# Redesigning a nanobody against an archaeal AsnC/Lrp protein

The target was the transcription regulator AsnC/Lrp ligand binding domain-containing protein from a Thorarchaeota archaeon.

Target sequence: MIVVKIFLTIKVEPNYTDTVLSQLRSFKEVSQTCLVDRGCYDIIAIIDVESFEDYRVFSVDTLAKLSHLEDYTSFITLGV

Starting nanobody, numbered sequentially along the chain: QVQLQESGGGLVQAGGSLRLSCAASGIILSLARGAWYRQTPGKQRERIAIILRDGTTDYVDSVKGRFTISRDDAKNTMYLQMNSLIPEDTAVYYCNLRLFGFYRPIHFWGRGTQVTVSS

This is the structural model for those sequences.
Amino acid sequence: MIVVKIFLTIKVEPNYTDTVLSQLRSFKEVSQTCLVDRGCYDIIAIIDVESFEDYRVFSVDTLAKLSHLEDYTSFITLGV
Amino acid sequence: QVQLQESGGGLVQAGGSLRLSCAASGIILSLARGAWYRQTPGKQRERIAIILRDGTTDYVDSVKGRFTISRDDAKNTMYLQMNSLIPEDTAVYYCNLRLFGFYRPIHFWGRGTQVTVSS
């Protein structure tokens, strides 16, 4: 089984970081999260899926459920 | 080419109502997160209402109960019904669409429509 890891950087609406962090941790695809003190983003998440198509679906459908997510950028890592 | 055109703004007395429209072309509204923002001179643009792809809505406290975001998929148009208007609602109102995607979301903005609430 191939594991695709995506490094997801997330910008959150002010005062909603804990809310979005909790929501992210509830998704099965999200294996790790951490808060970022500096830069233009608030949360880093590691997304583990079996394929790029699974990540595409996650990004389009699952991230779309987060009303307080302002922005994100994804980076492909290992496991392709 | 994606274009968003706001309409329905204008001058209204306090206590009155307006309905803003955002007609979209080049994009299917139901595939995007929709939102209304407003901005007064010298202040940051504030997101006041959202409608998610599944139809779930959310509002900032200052407009909750008075404003309603909706969309008509057949007309590919998003709306903001604004009731019980107060002078503090005076602003330029912008419609916004966000497409979620693999690398990052894509944002589309209208050019804005002025709403002025007189006392």

Every structure and outcome here came from a computed prediction, with nothing measured in the lab.

## Round 1: F102I and P105I

These CDR3 replacements reduced predicted binding. In the starting design, the first baseline, F102 lay against target F52, Y55, R56 and I76, while P105 rested on target D71 and Y72. The variant could not be placed reliably, so neither isoleucine could be singled out.

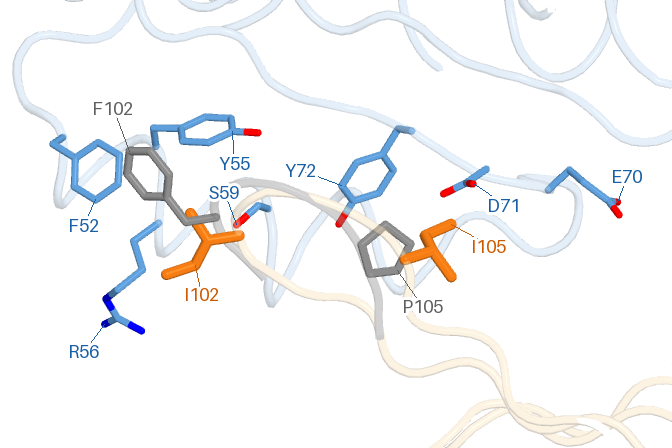
F102I and P105I by target Y55, R56 and Y72, with old side chains gray, new ones orange and target residues blue. Here and below, any dashes link polar atoms that lie close in one sampled model; the text follows the consensus of the predictions, so the two can differ.

## Round 2: R33Q and H107W

The modelled interface improved, and the pair entered the baseline. In CDR1, R33 had only grazed target S67 and L69, whereas Q33 hydrogen-bonded to the backbone of target A64 and L66. A shorter, neutral amide may suit this helix end. W107 in CDR3 stayed peripheral, brushing target E70 and D71, though its contribution was not tested separately.

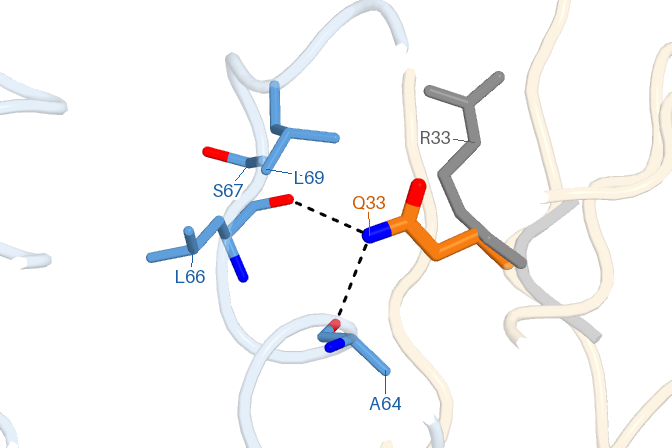
R33Q beside target A64, L66, S67 and L69.

## Round 3: R53L

Predicted affinity decreased. R53 in CDR2 had formed a salt bridge with target D61 and a hydrogen bond to the backbone of target V60. Leucine's side chain can do neither, and it settled against target A64 instead. Binder F100 also lost touch with V60. The hydrophobic contact apparently could not repay the polar ones.

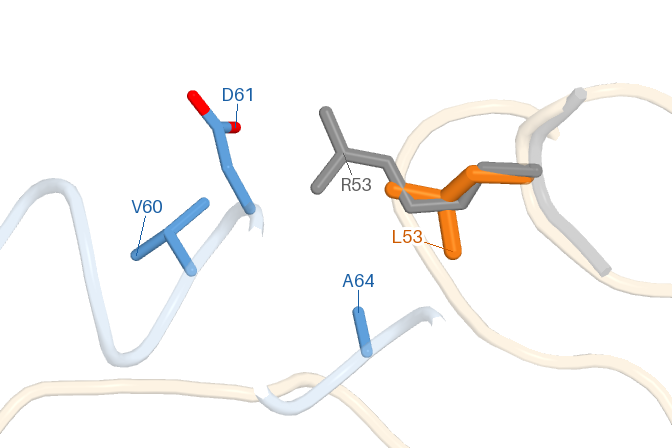
R53L beside target V60, D61 and A64.

## Round 4: L52S and P105V

This variant underperformed badly in silico. L52 in CDR2 had leaned on target S67, but the smaller serine found no stable partner. V105 kept proline's contacts with target D71 and Y72. Elsewhere, binder Q33, F100 and G101 lost their links to target L66, V60 and S59, respectively, suggesting a wider loosening that either replacement could have caused.

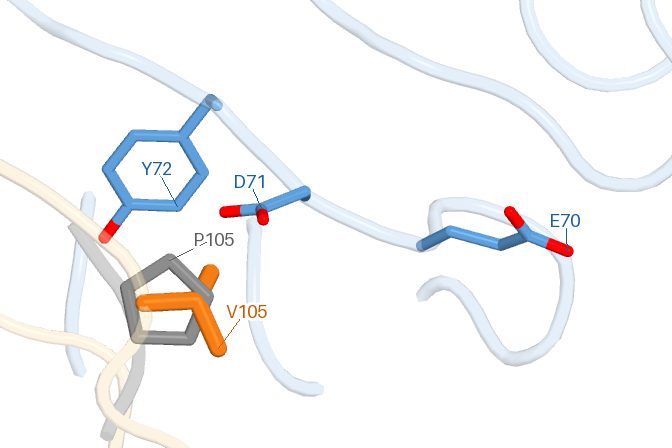
P105V beside target E70, D71 and Y72.

## Round 5: Q33R and I106L

Predicted binding fell sharply, and no dependable pose emerged. Restoring arginine removed the CDR1 amide that had bonded to the backbone of target A64 and L66. I106 in CDR3 had no consistent contact with the target, but its replacement may have disturbed the loop's shape.

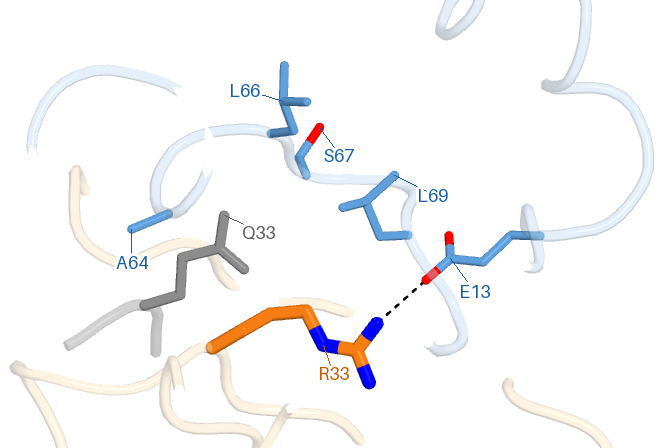
Q33R with target A64, L66, S67 and L69.

## Round 6: R53S and F100L

The modelled interface deteriorated severely, leaving the binder's position uncertain. Serine lacked the charge that binder R53 had offered target D61. In CDR3, leucine replaced a ring that had nestled among target V60, L63, A64 and Y72. Either loss could have mattered.

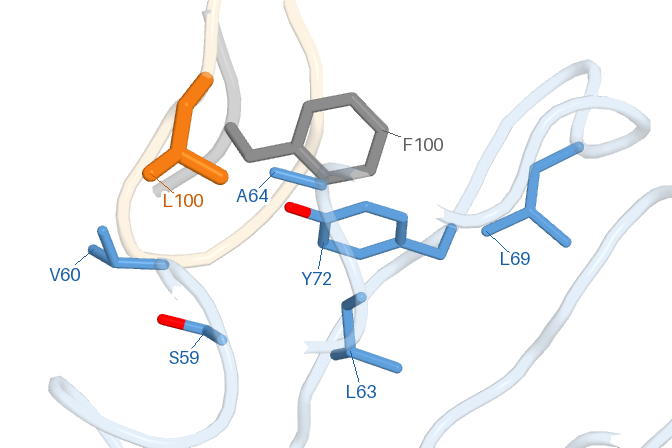
F100L among target V60, L63, A64 and Y72.

## Round 7: R53K and R98H

Predicted affinity dropped steeply, with no trustworthy pose. Lysine kept the positive charge facing target D61, but lacked arginine's broad hydrogen-bonding group. Histidine was probably too short to copy the bonds from CDR3's R98 to the backbone of target L69 and E70. The pairing left open whether lysine alone would be tolerated.

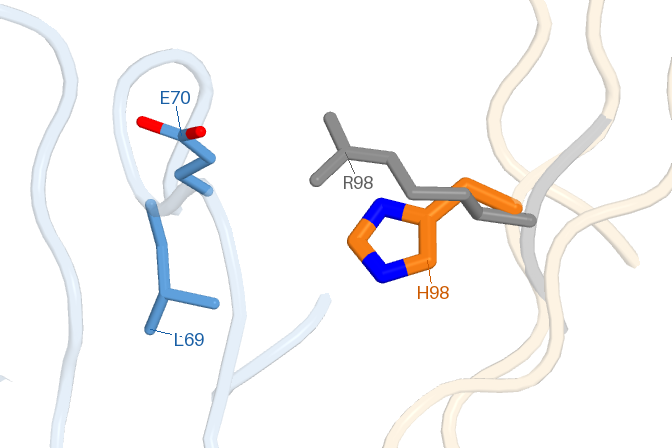
R98H laid onto the baseline's pose, beside target L69 and E70.

## Round 8: F102M and P105L

This pair outperformed the baseline in silico and was carried forward. M102 gave up the ring's contacts with target F52 and I76, but kept its packing and backbone bond at target Y55, along with contacts to R56 and S74. L105 extended proline's footprint to target L69 and E70.

Binder W107 now packed against target E70 and bonded to its backbone, a bond that binder R98 lost. Binder F100 and G101 slipped from target V60 and S59. Broader coverage of the target's strand plausibly outweighed these losses.

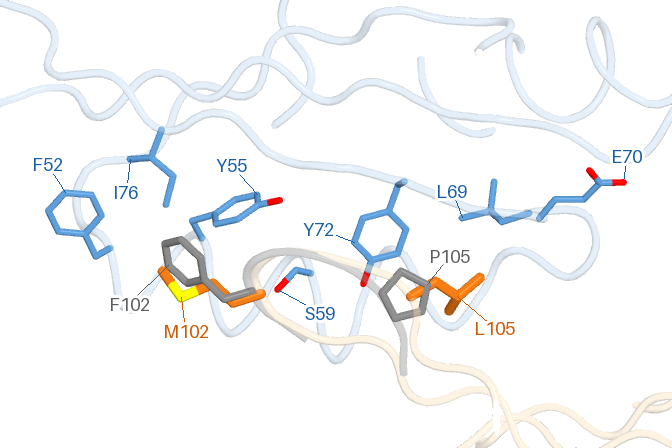
F102M and P105L with target F52, Y55, L69, Y72 and I76.

## Round 9: R53W and L105V

Together, these replacements were expected to hurt substantially, and the binder could not be positioned with confidence. Tryptophan removed the charge facing target D61, while valine shortened the side chain covering target L69 through Y72. The effects could not be separated.

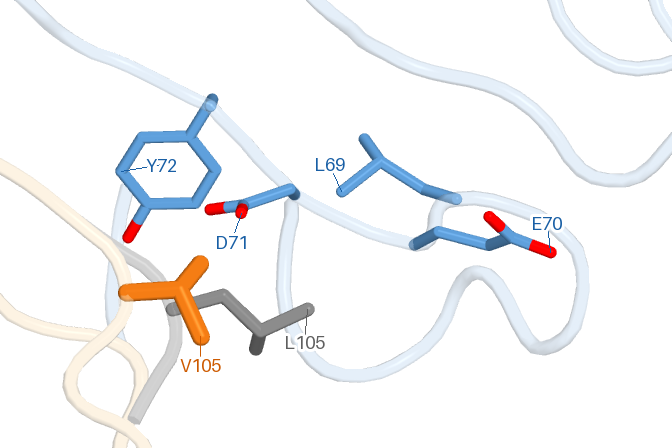
L105V beside target L69, E70, D71 and Y72.

## Round 10: R104L and L105F

Predicted binding was greatly reduced, again without a reliable pose. R104 in CDR3 had only skimmed target Y72, so its contacts explained little. Phenylalanine may have been too bulky for the space L105 filled along the target's strand, although losing the neighboring charge could also have mattered.

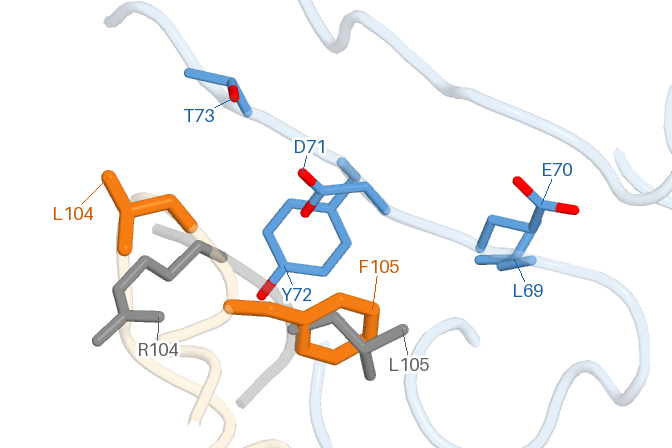
R104L and L105F along target L69 through T73.

## Round 11: L105I

Predicted affinity increased, and I105 joined the baseline. It let go of target E70, kept packing against target L69, D71 and Y72, and added a hydrogen bond from its own backbone to D71. Beta-branched residues favor extended backbones, which may have helped CDR3 align with the target's strand. Isoleucine here had also featured in round 1's setback, but alongside F102I and in a different background.

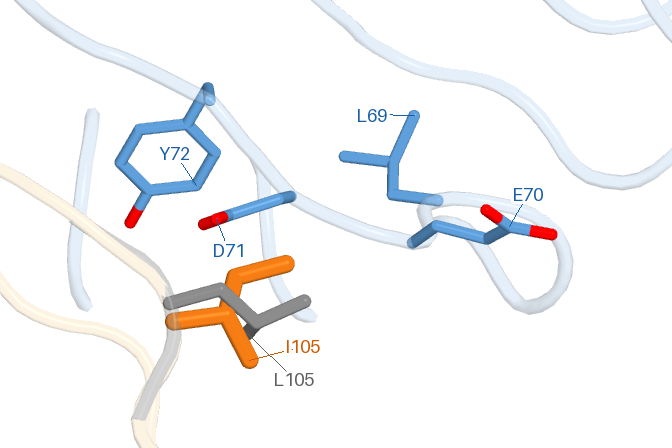
L105I against target L69, E70, D71 and Y72.

## Round 12: R98T and G101A

The variant fell far below the baseline in silico and had no credible pose. Threonine probably could not reach the backbone of target L69 as R98 had. Alanine added a methyl group at G101 in CDR3, whose backbone bonded to target S59 and Y72 in the baseline's model. Neither replacement was tested alone.

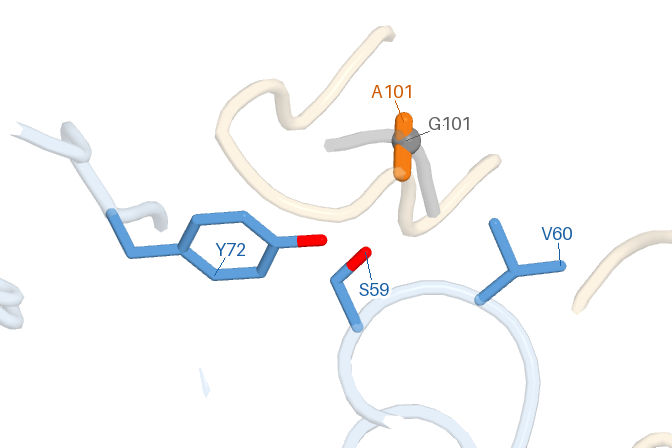
G101A laid onto the baseline's pose, near target S59, V60 and Y72.

## Round 13: R53T

Predicted binding was reduced. T53 merely brushed target A64, with no link to D61 or the V60 backbone. A small polar residue thus fell short just as leucine had, suggesting that the position needed arginine's reach and charge.

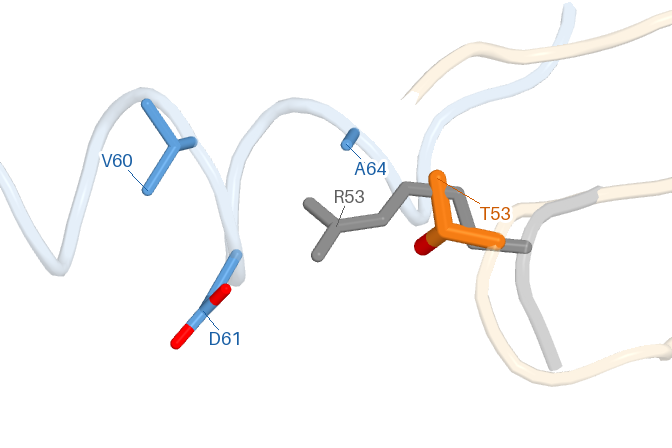
R53T near target V60, D61 and A64.

## Round 14: Y103M

Predicted binding was essentially unchanged, so the baseline kept tyrosine. This CDR3 side chain traded packing on target I76 for packing on target S74, and framework R47 lost a hydrogen bond to target H68. The aromatic ring appeared dispensable.

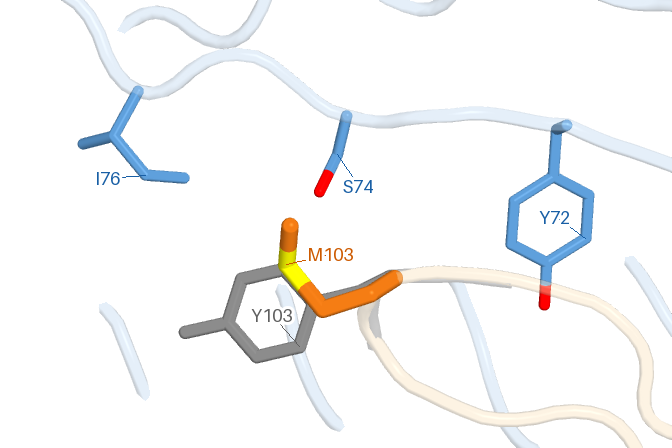
Y103M near target Y72, S74 and I76.

## Round 15: G101T and Y103E

The modelled interface improved, and both replacements were kept. T101 retained the backbone bond to target Y72 but not the one to S59. E103 left target I76 and only lightly touched Y72, T73 and S74. Binder F100 regained target V60, perhaps through a shift in the loop, but the contacts did not clearly explain the gain. Glycine was evidently not essential at 101.

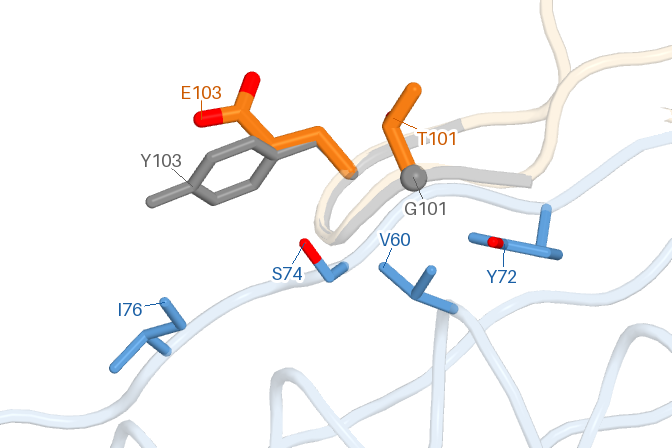
G101T and Y103E with target V60, Y72, S74 and I76.

## Round 16: F100M and E103F

Predicted affinity decreased dramatically. F100 had spanned target V60, L63, A64, L69 and Y72, whereas methionine reached only A64 and L69. F103 remained at the margin, grazing the target's strand and I76. The poorly filled hydrophobic patch was the likelier cause, though the pair did not prove it.

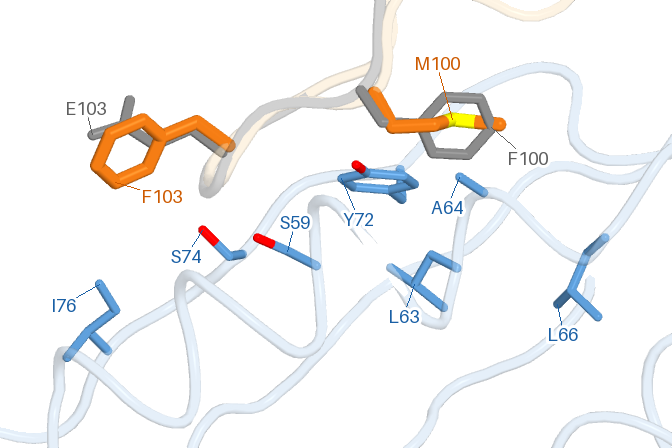
F100M and E103F with target L63, A64, Y72, S74 and I76.

## Round 17: R53Q and M102R

This combination underperformed in silico. Q53 lost the links to target D61 and V60, and hardly reached A64. R102 still packed against target Y55 and R56 but lost its backbone bond to S74, and its charge may have sat poorly beside R56. Binder I105 picked up target E70, while binder F100 lost V60.

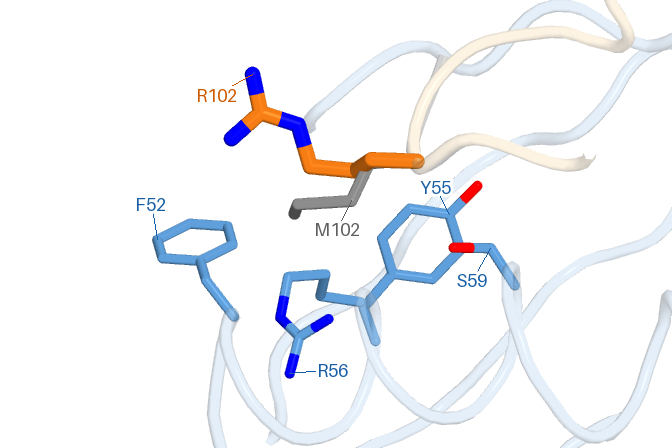
M102R beside target F52, Y55, R56 and S59.

## Round 18: F100L

On its own, this replacement greatly reduced predicted binding. Leucine still met target L63, A64 and Y72 but missed V60 and L69, and a new contact between binder L52 and target K65 did not compensate. Like methionine, it seemed unable to cover the patch as a broad, flat ring did.

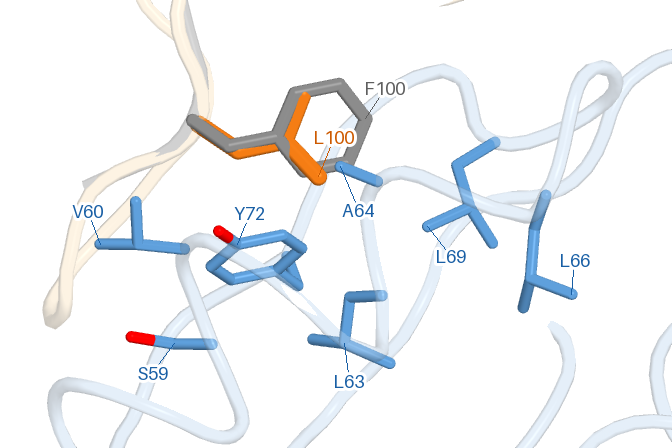
L100 replacing F100 among target V60, L63, A64, L69 and Y72.

## Round 19: I105G

The modelled interface deteriorated drastically, and no convincing pose remained. Glycine removed the side chain that had packed against target L69, D71 and Y72. Its flexibility may also have unsettled the backbone bond to D71.

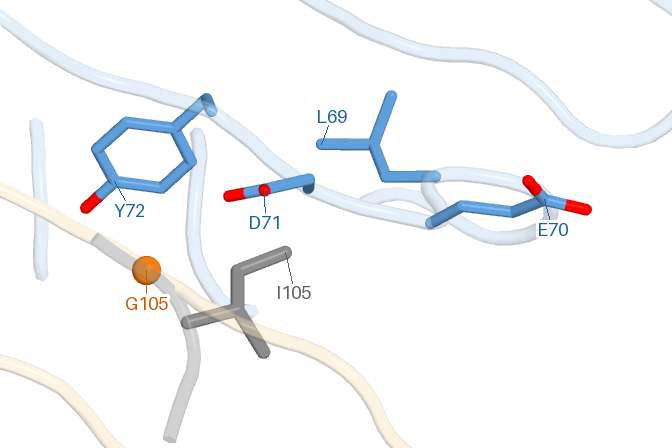
I105G beside target L69, E70, D71 and Y72.

## The resulting design

The best design was the baseline from round 15, carrying R33Q, G101T, F102M, Y103E, P105I and H107W. It far outperformed the starting nanobody in silico, and its interface was predicted with confidence.

Final sequence: QVQLQESGGGLVQAGGSLRLSCAASGIILSLAQGAWYRQTPGKQRERIAIILRDGTTDYVDSVKGRFTISRDDAKNTMYLQMNSLIPEDTAVYYCNLRLFTMERIIWFWGRGTQVTVSS

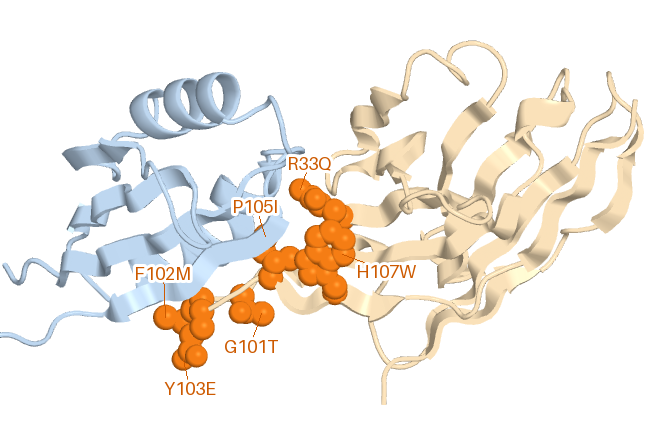
The whole final complex, with the target pale blue, the binder pale orange and side chains that differ from the start as orange spheres.

## What this target wants from a binder

The predictions favored three anchors, each supported by single replacements. Binder F100 supplied an aromatic ring for the patch formed by target V60, L63, A64, L69 and Y72. Binder R53 brought a long, positive side chain to target D61 and the V60 backbone. Binder I105 laid a branched hydrophobic side chain against target L69, D71 and Y72.

Around these, the favored design hydrogen-bonded to the target's backbone, with Q33 reaching A64 and L66, R98 reaching L69, and W107 reaching E70. The binder's own backbone at T101 and M102 engaged target Y72, Y55 and S74. Binder R47 paired with target E13, while I50 and L52 covered target S67. Evidence for these roles was weaker, since none was changed alone. Position 103 was permissive, accepting methionine or, alongside T101, glutamate.

The predictions argued against giving up the ring at 100, the arginine at 53 or the side chain at 105. Replacing R98 and shrinking L52 also looked risky, though both were tried only in pairs.